# Tuning a minibinder's strand and helix against heat shock protein 15

The target was heat shock protein 15 from Gammaproteobacteria: MSGPADAVRLDRWLWATRAFKTRALAQDAVRRGQVGVNGQTAKPSRGIRVGDIVAFSKAGVRDEVEVLVLLNDRVGAPVATQAMRRTENGDRLHAEDTERRRIERLQNQSVAPTHRPNKQGRRAIRRFKESS

The starting design was a 93-residue minibinder: SSFSRRFTVLDSRGREIIVDIDMTSRIDEEGREIIDVRVVARRGGDTATILVRLIRDGDRLTVVRFLPSANSDELALVVIRVAKRIIEALRAQ

Structure prediction before any mutation:
């Protein structure tokens, strides 16, 4: 565990930034190939650094963010939002998946059908403002 | 070289937040400038600290460390935002 001081484990960062509710869920998502770093899948223990591009999918919404702050403890959403910046590709993916989920929720309100299959692959990320 | 500054801001309830900035600079063996920044915010018994390291190589300034530690989310936001503005200012040079 004696890695460079300028890195945090991928699974810990995902939990710390609230991408996943628990560290175990983050580990599972990474192991299942649902999280990519710089275009490649990774181990949960992968040390990520400022500037890395992290892509993940949560609840059918794909996200892609640049790592800005190396959080290693879980924080509230306003702090978590400051630790990342959604990429242009992430903005597009997030908007597409968010609209699809809105439509699915309206369909579920009028009928109680079986759930549609989730998308896999690239992840969508919520947009946030950053000045730096 | 070094730089230090202290200032006070008020939170939304009129409480004082004391902010300290400490910045140092040195040249490494490869001729790159290593800039270390420490920002601390304090309010009563709460504190937040952020440690930032930048490396300047010619015209390129890269952030290689951005590490907060805090027992208050509000103070964490203060130090993160201050650090981001310092980085922006250093990039404008």
């Amino acid at each position: 565990m004696s890695g460079p001081a300028d890195a945090v484990r991928l699974d810990r960062w995902l939990w710390a930034t609230r991408a996943f509710k628990t560290r175990a869920l983050a580990q599972d998502a990474v192991r299942r190939g649902q999280v990519g770093v710089n275009g490649q899948t990774a181990k949960p223990s992968r040390g990520i650094r400022v500037g890395d591009i992290v892509a993940f999918s949560k609840a059918g919404v794909r996200d892609e963010v640049e790592v800005l702050v190396l959080l290693n403890d879980r924080v509230g959403a306003p702090v978590a939002t400051q630790a990342m910046r959604r990429t242009e590709n992430g903005d597009r993916l997030h908007a597409e998946d968010t609209e699809r989920r809105r439509i699915e929720r309206l369909q579920n309100q009028s009928v109680a059908p079986t759930h549609r299959p989730n998308k896999q692959g690239r992840r969508a990320i919520r947009r946030f403002k950053e000045s730096s | 070289s070094s730089f230090s500054r202290r200032f006070t801001v008020l939170d939304s309830r009129g409480r004082e937040i004391i902010v300290d900035i400490d910045m140092t600079s040195r040249i490494d063996e490869e001729g790159r400038e290593i800039i270390d920044v420490r920002v601390v915010a304090r309010r009563g018994g709460d504190t937040a600290t952020i440690l930032v390291r930048l490396i300047r190589d010619g015209d390129r300034l890269t952030v290689v460390r951005f590490l907060p530690s805090a027992n208050s989310d509000e103070l964490a936001l203060v130090v993160i935002r201050v650090a981001k503005r310092i980085i922006e200012a250093l990039r404008a040079q």

The site combined target loops with a helical patch at P78, V79 and Q82. Binder strand 5 paired with the backbone of target L70 and touched target D6, V50, V69 and L71, while binder helix 1 covered target G76 and the helical patch. All structures and changes in binding were computed, and none was confirmed by measurement. Each design was made from the best one so far, called the template.

## Strand 5 along the target's V69–L71 loop

The design with V39I, F66A and S72D was predicted to be affinity-enhancing. On binder strand 5, A66 kept both the packing against target V69 and the backbone hydrogen bond to target L70, so neither required an aromatic ring. Binder positions 39 (strand 3) and 72 (a loop) had no lasting target contact before or after. Binder L77 and I80 gained packing on target Q82, while binder R65 stopped packing on target D6 but kept its salt bridge. No single substitution could be credited, and all three entered the template.

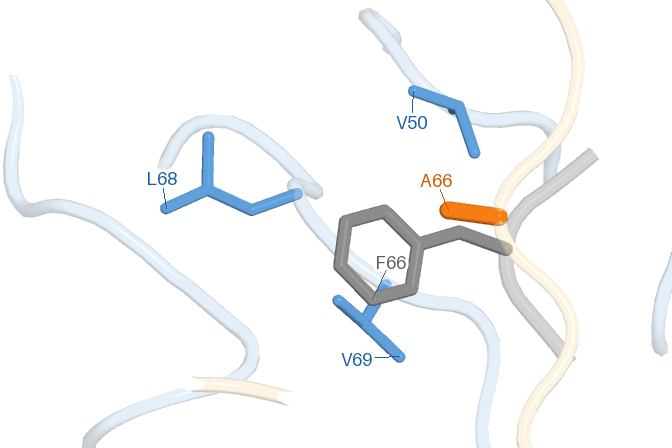
Binder F66A is shown with the old side chain in gray, the new one in orange, and target V50, L68 and V69 in blue. The close-ups each come from a single predicted structure, whose polar contacts are dashed; a bond that most other predictions lack is treated as absent in the text.

When I50V, P68W, S69W and L77N were introduced into the template, predicted binding declined sharply. No reliable bound arrangement emerged, so only the old contacts offered clues. Binder I50 on strand 4 had touched target V69, binder P68 had touched target V69 and L71, and binder L77 had covered the helical patch. Binder S69 had no steady partner. Adjacent tryptophans may have crowded the strand, or asparagine may have suited the nonpolar surface poorly. The template was kept.

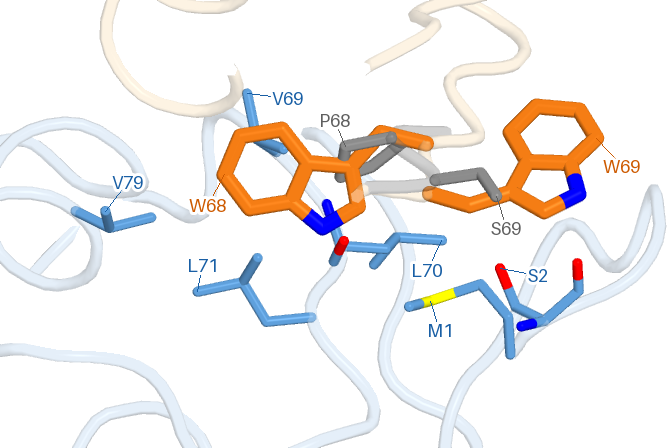
Binder P68W and S69W are overlaid on the template's pose near target V69, L70, L71 and V79.

With I50V, A66D, P68L and A76L, the modelled complex was far weaker, and the set was dropped. The binder could not be placed with confidence. In the template, binder I50, A66 and P68 had all rested on target V69, and binder A76 on target V79. A charge beside one valine or extra bulk against the other could have been costly, but the effects could not be separated.

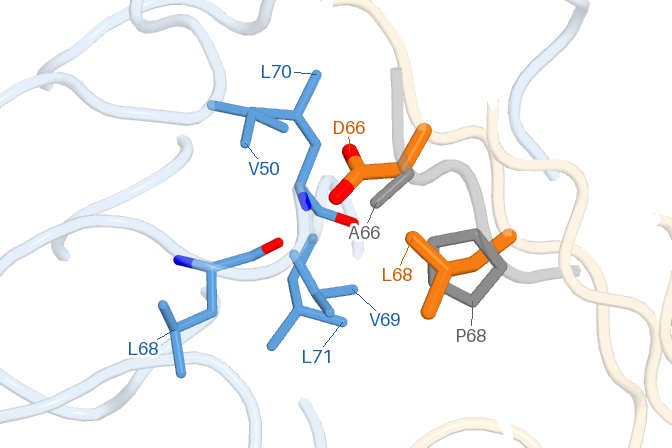
Binder P68L and A66D are overlaid on the template's pose beside target V50 and L68 through L71.

## Helix 1 and the neighboring strand

The A76F design was predicted to be strongly affinity-lowering and was discarded. Binder A76 had packed its methyl group against target V79, whereas phenylalanine gave no dependable complex. Since this was the only substitution, a reasonable inference was that the helix lay too close to the target to fit a ring there.

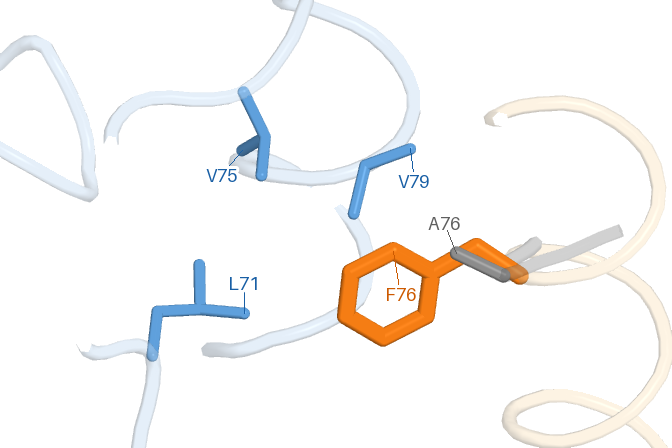
Binder A76F is shown with target L71, V75 and V79.

When D73F went into the template, predicted binding fell steeply, so aspartate stayed. Binder D73 had hydrogen-bonded to the backbone of target G76 and packed on target V79. The new design had no well-defined position on the target. A phenylalanine side chain cannot replace that hydrogen bond, which may have anchored this end of the helix.

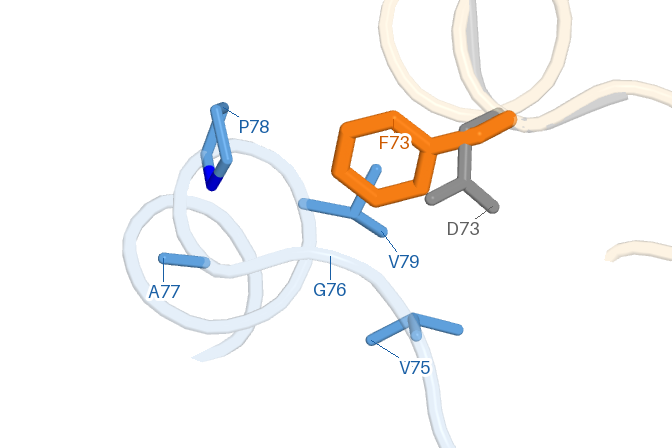
Binder D73F is superimposed on the template's pose beside target V75 through V79.

With R65K, A66Y, L67T and D73L, the computed complex was much weaker, and none was retained. The original binder residues had supplied, respectively, the salt bridge to target D6, contacts with target V69 and L70, packing on target L70, and the hydrogen bond to target G76. No trustworthy geometry replaced them. Losing the aspartate again was one plausible cause, though the strand substitutions could also have contributed.

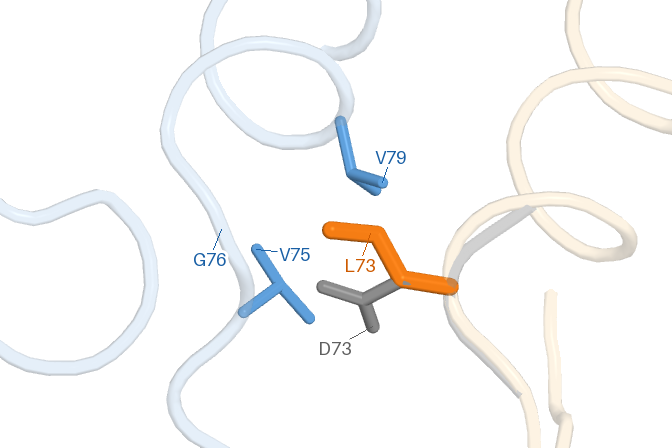
Binder D73L is superimposed on the template's pose near target V75, G76 and V79.

The K84R design was predicted to enhance affinity and became the template. Like the lysine, binder R84 on helix 1 hydrogen-bonded to both the backbone and side chain of target Q82, and it added packing on target L68. Arginine's longer reach and flat guanidinium group probably let it cover more surface while still donating hydrogen bonds.

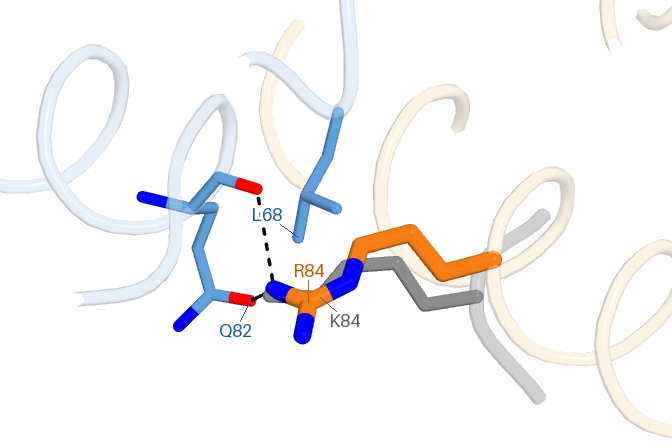
Binder K84R is shown with target L68 and Q82.

## Contacts around target D6, V50, L70 and Q82

When R65K alone was introduced into the template, predicted binding declined greatly, and the substitution was rejected. Binder R65 on strand 5 had formed a salt bridge with target D6, but the lysine design found no convincing placement. Lysine retains the positive charge, so the contacts did not explain the size of the loss.

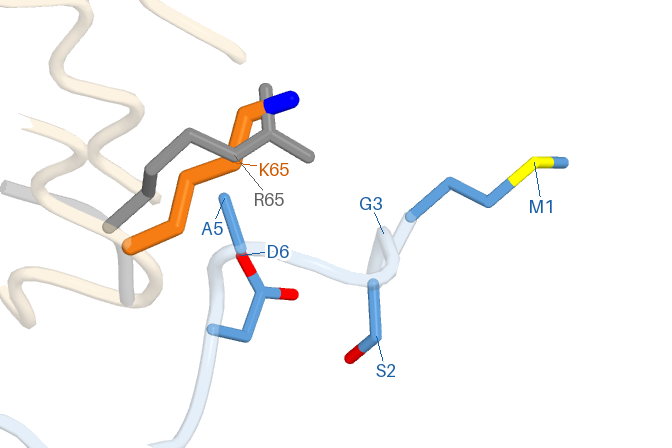
Binder R65K is laid onto the template's pose near target M1, S2, G3, A5 and D6.

With L67I, the modelled complex was about as tight as before. Binder L67 had packed on target A5, L70 and L71. Isoleucine kept the first two, and binder P68 also lost its contact with target L71. A similarly sized hydrophobic residue apparently served well enough, but the template kept leucine.

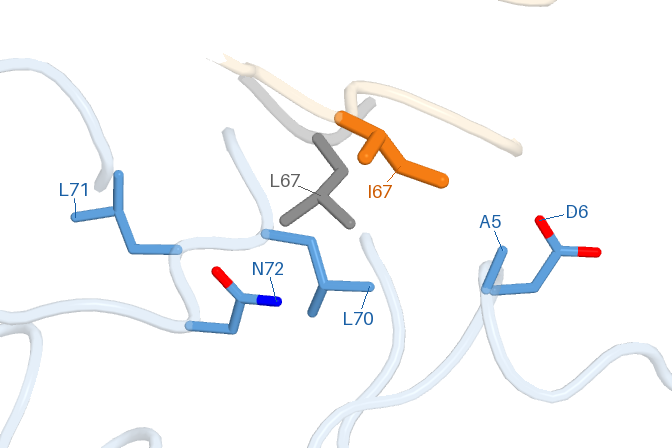
Binder L67I is shown with target A5, D6, L70, L71 and N72.

The design with A66E, L67Y and L77R was predicted to lower affinity severely and was set aside. Its bound geometry was uncertain. Binder A66 and L67 had lain along the hydrophobic loop, and binder L77 against target V79 and Q82. Charges on these largely nonpolar surfaces, or the bulkier tyrosine, could each have been responsible.

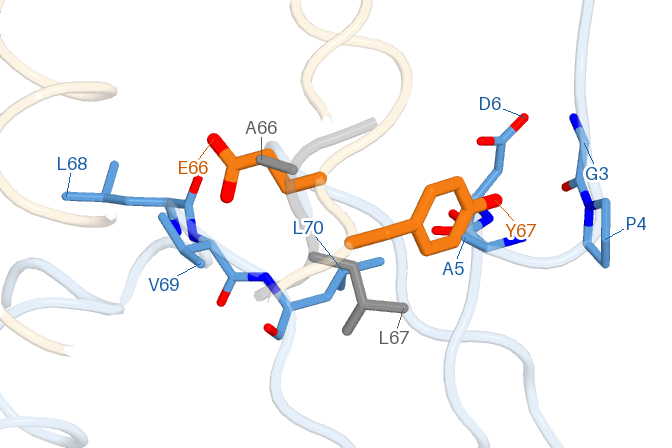
Binder L67Y and A66E are laid onto the template's pose near target A5, D6, V69 and L70.

When V63A was made in the template, predicted binding dropped sharply, so valine stayed. Binder V63 on strand 5 had packed against target V50, and the alanine design could not be reliably positioned. Removing two methyl groups probably took away hydrophobic contact that this arrangement relied on.

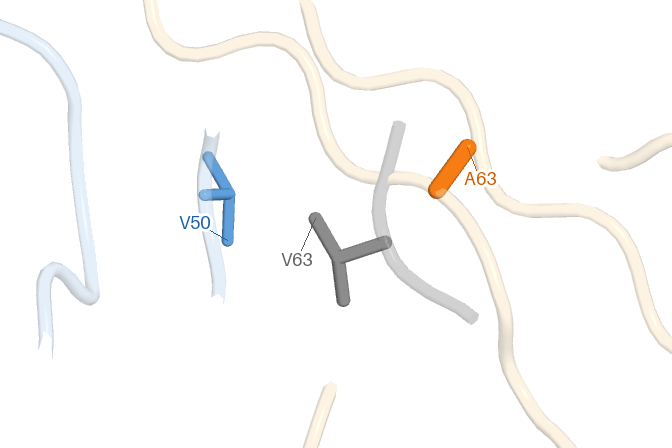
Binder V63A is overlaid on the template's pose beside target V50.

With D73N, I80A and R84K, all on helix 1, the complex was predicted to be far weaker, and the template stood. No clear binding mode emerged. Asparagine removed the charge facing target G76, alanine shortened a side chain that had packed on target V69 and Q82, and lysine undid the earlier gain near target L68. Earlier templates had accommodated lysine, which suggested that the other substitutions contributed.

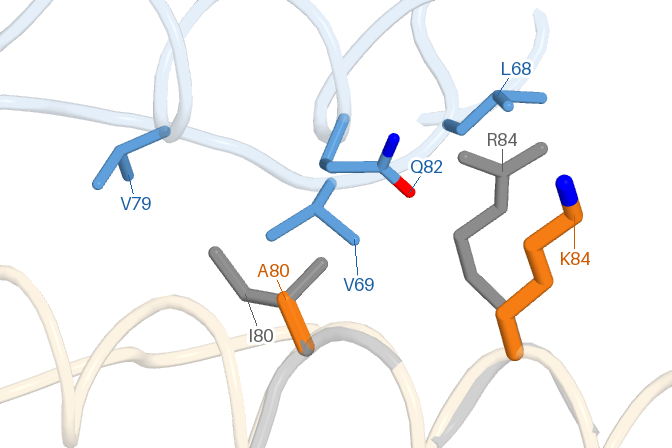
Binder R84K and I80A are overlaid on the template's pose with target L68, V69, V79 and Q82.

## The sheet between the target's N-terminus and L70

The R65A design was predicted to be strongly affinity-enhancing and became the template. The salt bridge to target D6 disappeared and the binder shifted. Binder A65 took over the packing on target V69 and the backbone hydrogen bond to target L70 from binder A66, while binder L67 lost its packing on target L70. Binder L51, R53 and V64 all gained contact with target P4.

The salt bridge was therefore dispensable. A small side chain may have let the strand slide into a pairing that neither arginine nor lysine favored.

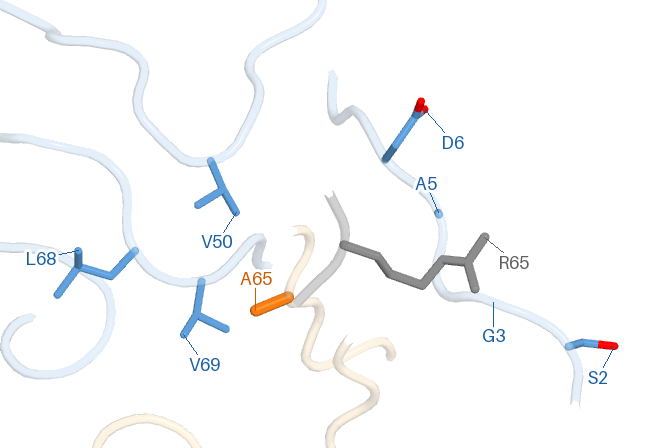
Binder R65A is shown with target A5, D6, V50, L68 and V69.

When S2R, I50L, P68L and L90A were introduced into the template, predicted binding improved, and all four were carried forward. Binder P68 had only grazed target D73, whereas binder L68 made a backbone hydrogen bond with target L70 and packed on target L71. Binder L50 only brushed target V69, where isoleucine had packed, and binder positions 2 and 90 still had no steady target contact. Binder A66 regained its backbone bond to target L70, binder L67 packed there again, and binder A65 gained contact with target D6. Binder V63 left target V50, and binder V64 left target P4 and D6.

Proline lacks the backbone NH used in strand pairing, so P68L was an attractive explanation. It was never tested alone, however, and had also appeared in an earlier set that fared badly.

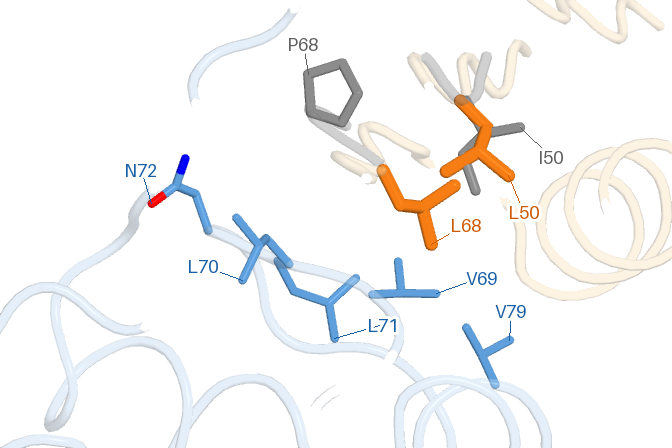
Binder P68L and I50L are shown with target V69 through N72 and V79.

## Across the sheet and helix faces

With R53D, R60V, A66R and R84D, the computed complex was much weaker, and the design was dropped. The binder shifted: its D53 only brushed target S2 where arginine had packed on target P4, and its D84 lost the hydrogen bonds to target Q82. Binder R66 traded pairing with target L70 for a hydrogen bond to the backbone of target A5 and packing on both. Binder position 60 had no steady contact either way.

Binder A65 moved from target D6 to target V69 and L70, and binder V64 picked up target D6, but binder R38 and L51 lost target M1 and P4. The new contacts apparently could not offset the losses at the target's N-terminus and Q82.

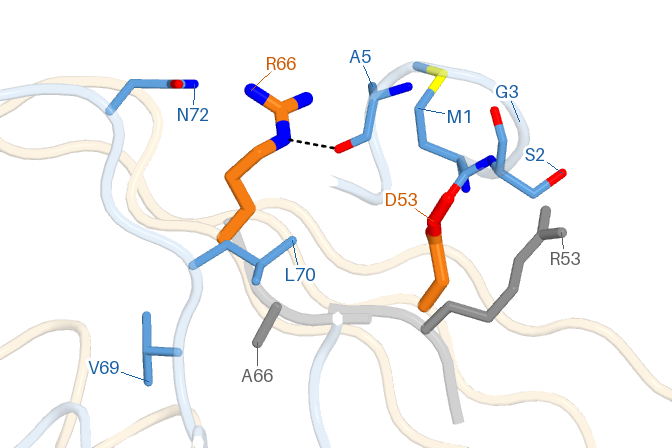
Binder A66R and R53D are shown with target M1, S2, A5, V69 and L70.

The design with V52L, A66L, D73V and R84N was predicted to be strongly affinity-lowering and was not kept. It gave no credible bound structure. Binder V52 on strand 4 had only skimmed target P4, but binder A66, D73 and R84 had hydrogen-bonded to target L70, G76 and Q82, respectively. Altering both polar contacts of the helix was a plausible cause, as was added bulk on the sheet.

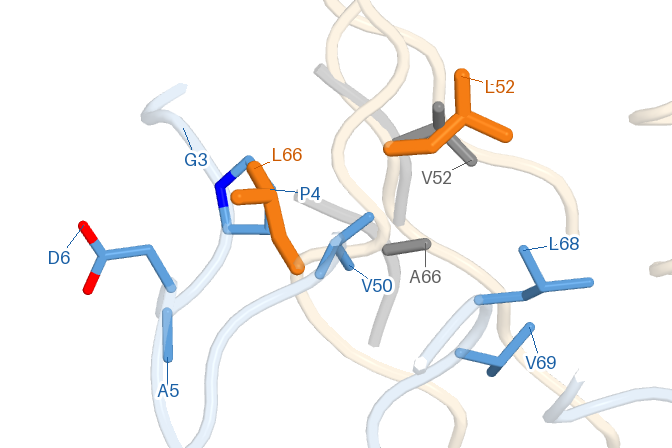
Binder A66L and V52L are superimposed on the template's pose near target P4, D6, V50 and V69.

## The whole interface

The best design carried S2R, V39I, I50L, R65A, F66A, P68L, S72D, K84R and L90A. It was predicted to bind far better than the start, with a confidently modelled interface.

Its sequence was: SRFSRRFTVLDSRGREIIVDIDMTSRIDEEGREIIDVRIVARRGGDTATLLVRLIRDGDRLTVVAALLSANDDELALVVIRVARRIIEAARAQ

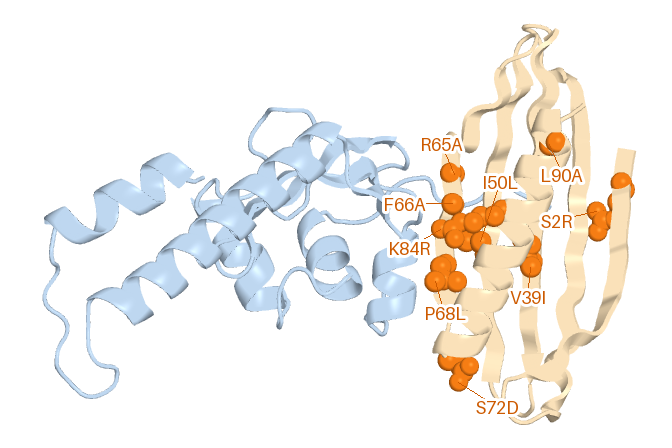
The final complex is shown with the target in pale blue, the binder in pale orange, and side chains that differ from the start as orange spheres.

The predictions favored a strand that paired with target L70 through the backbones of binder positions 66 and 68. Alanine suited binder 65 and 66, leucine or isoleucine suited 67, and leucine at 68 covered target L71. The sheet also held the target's N-terminus, with binder T24 and R38 on target M1 and binder L51 and R53 on target P4.

On the binder helix, they favored aspartate at 73 for the backbone of target G76, a small residue at 76 against target V79, aliphatic residues at 77 and 80 over the helical patch, and arginine at 84 for target Q82.

The clearest things to avoid in the binder were phenylalanine at 73 or 76 and, at least before the strand shifted, lysine at 65 or alanine at 63. Charged or bulky residues at 66, polar ones at 77 and short ones at 84 were also disfavored, but the evidence for those came only from combined substitutions.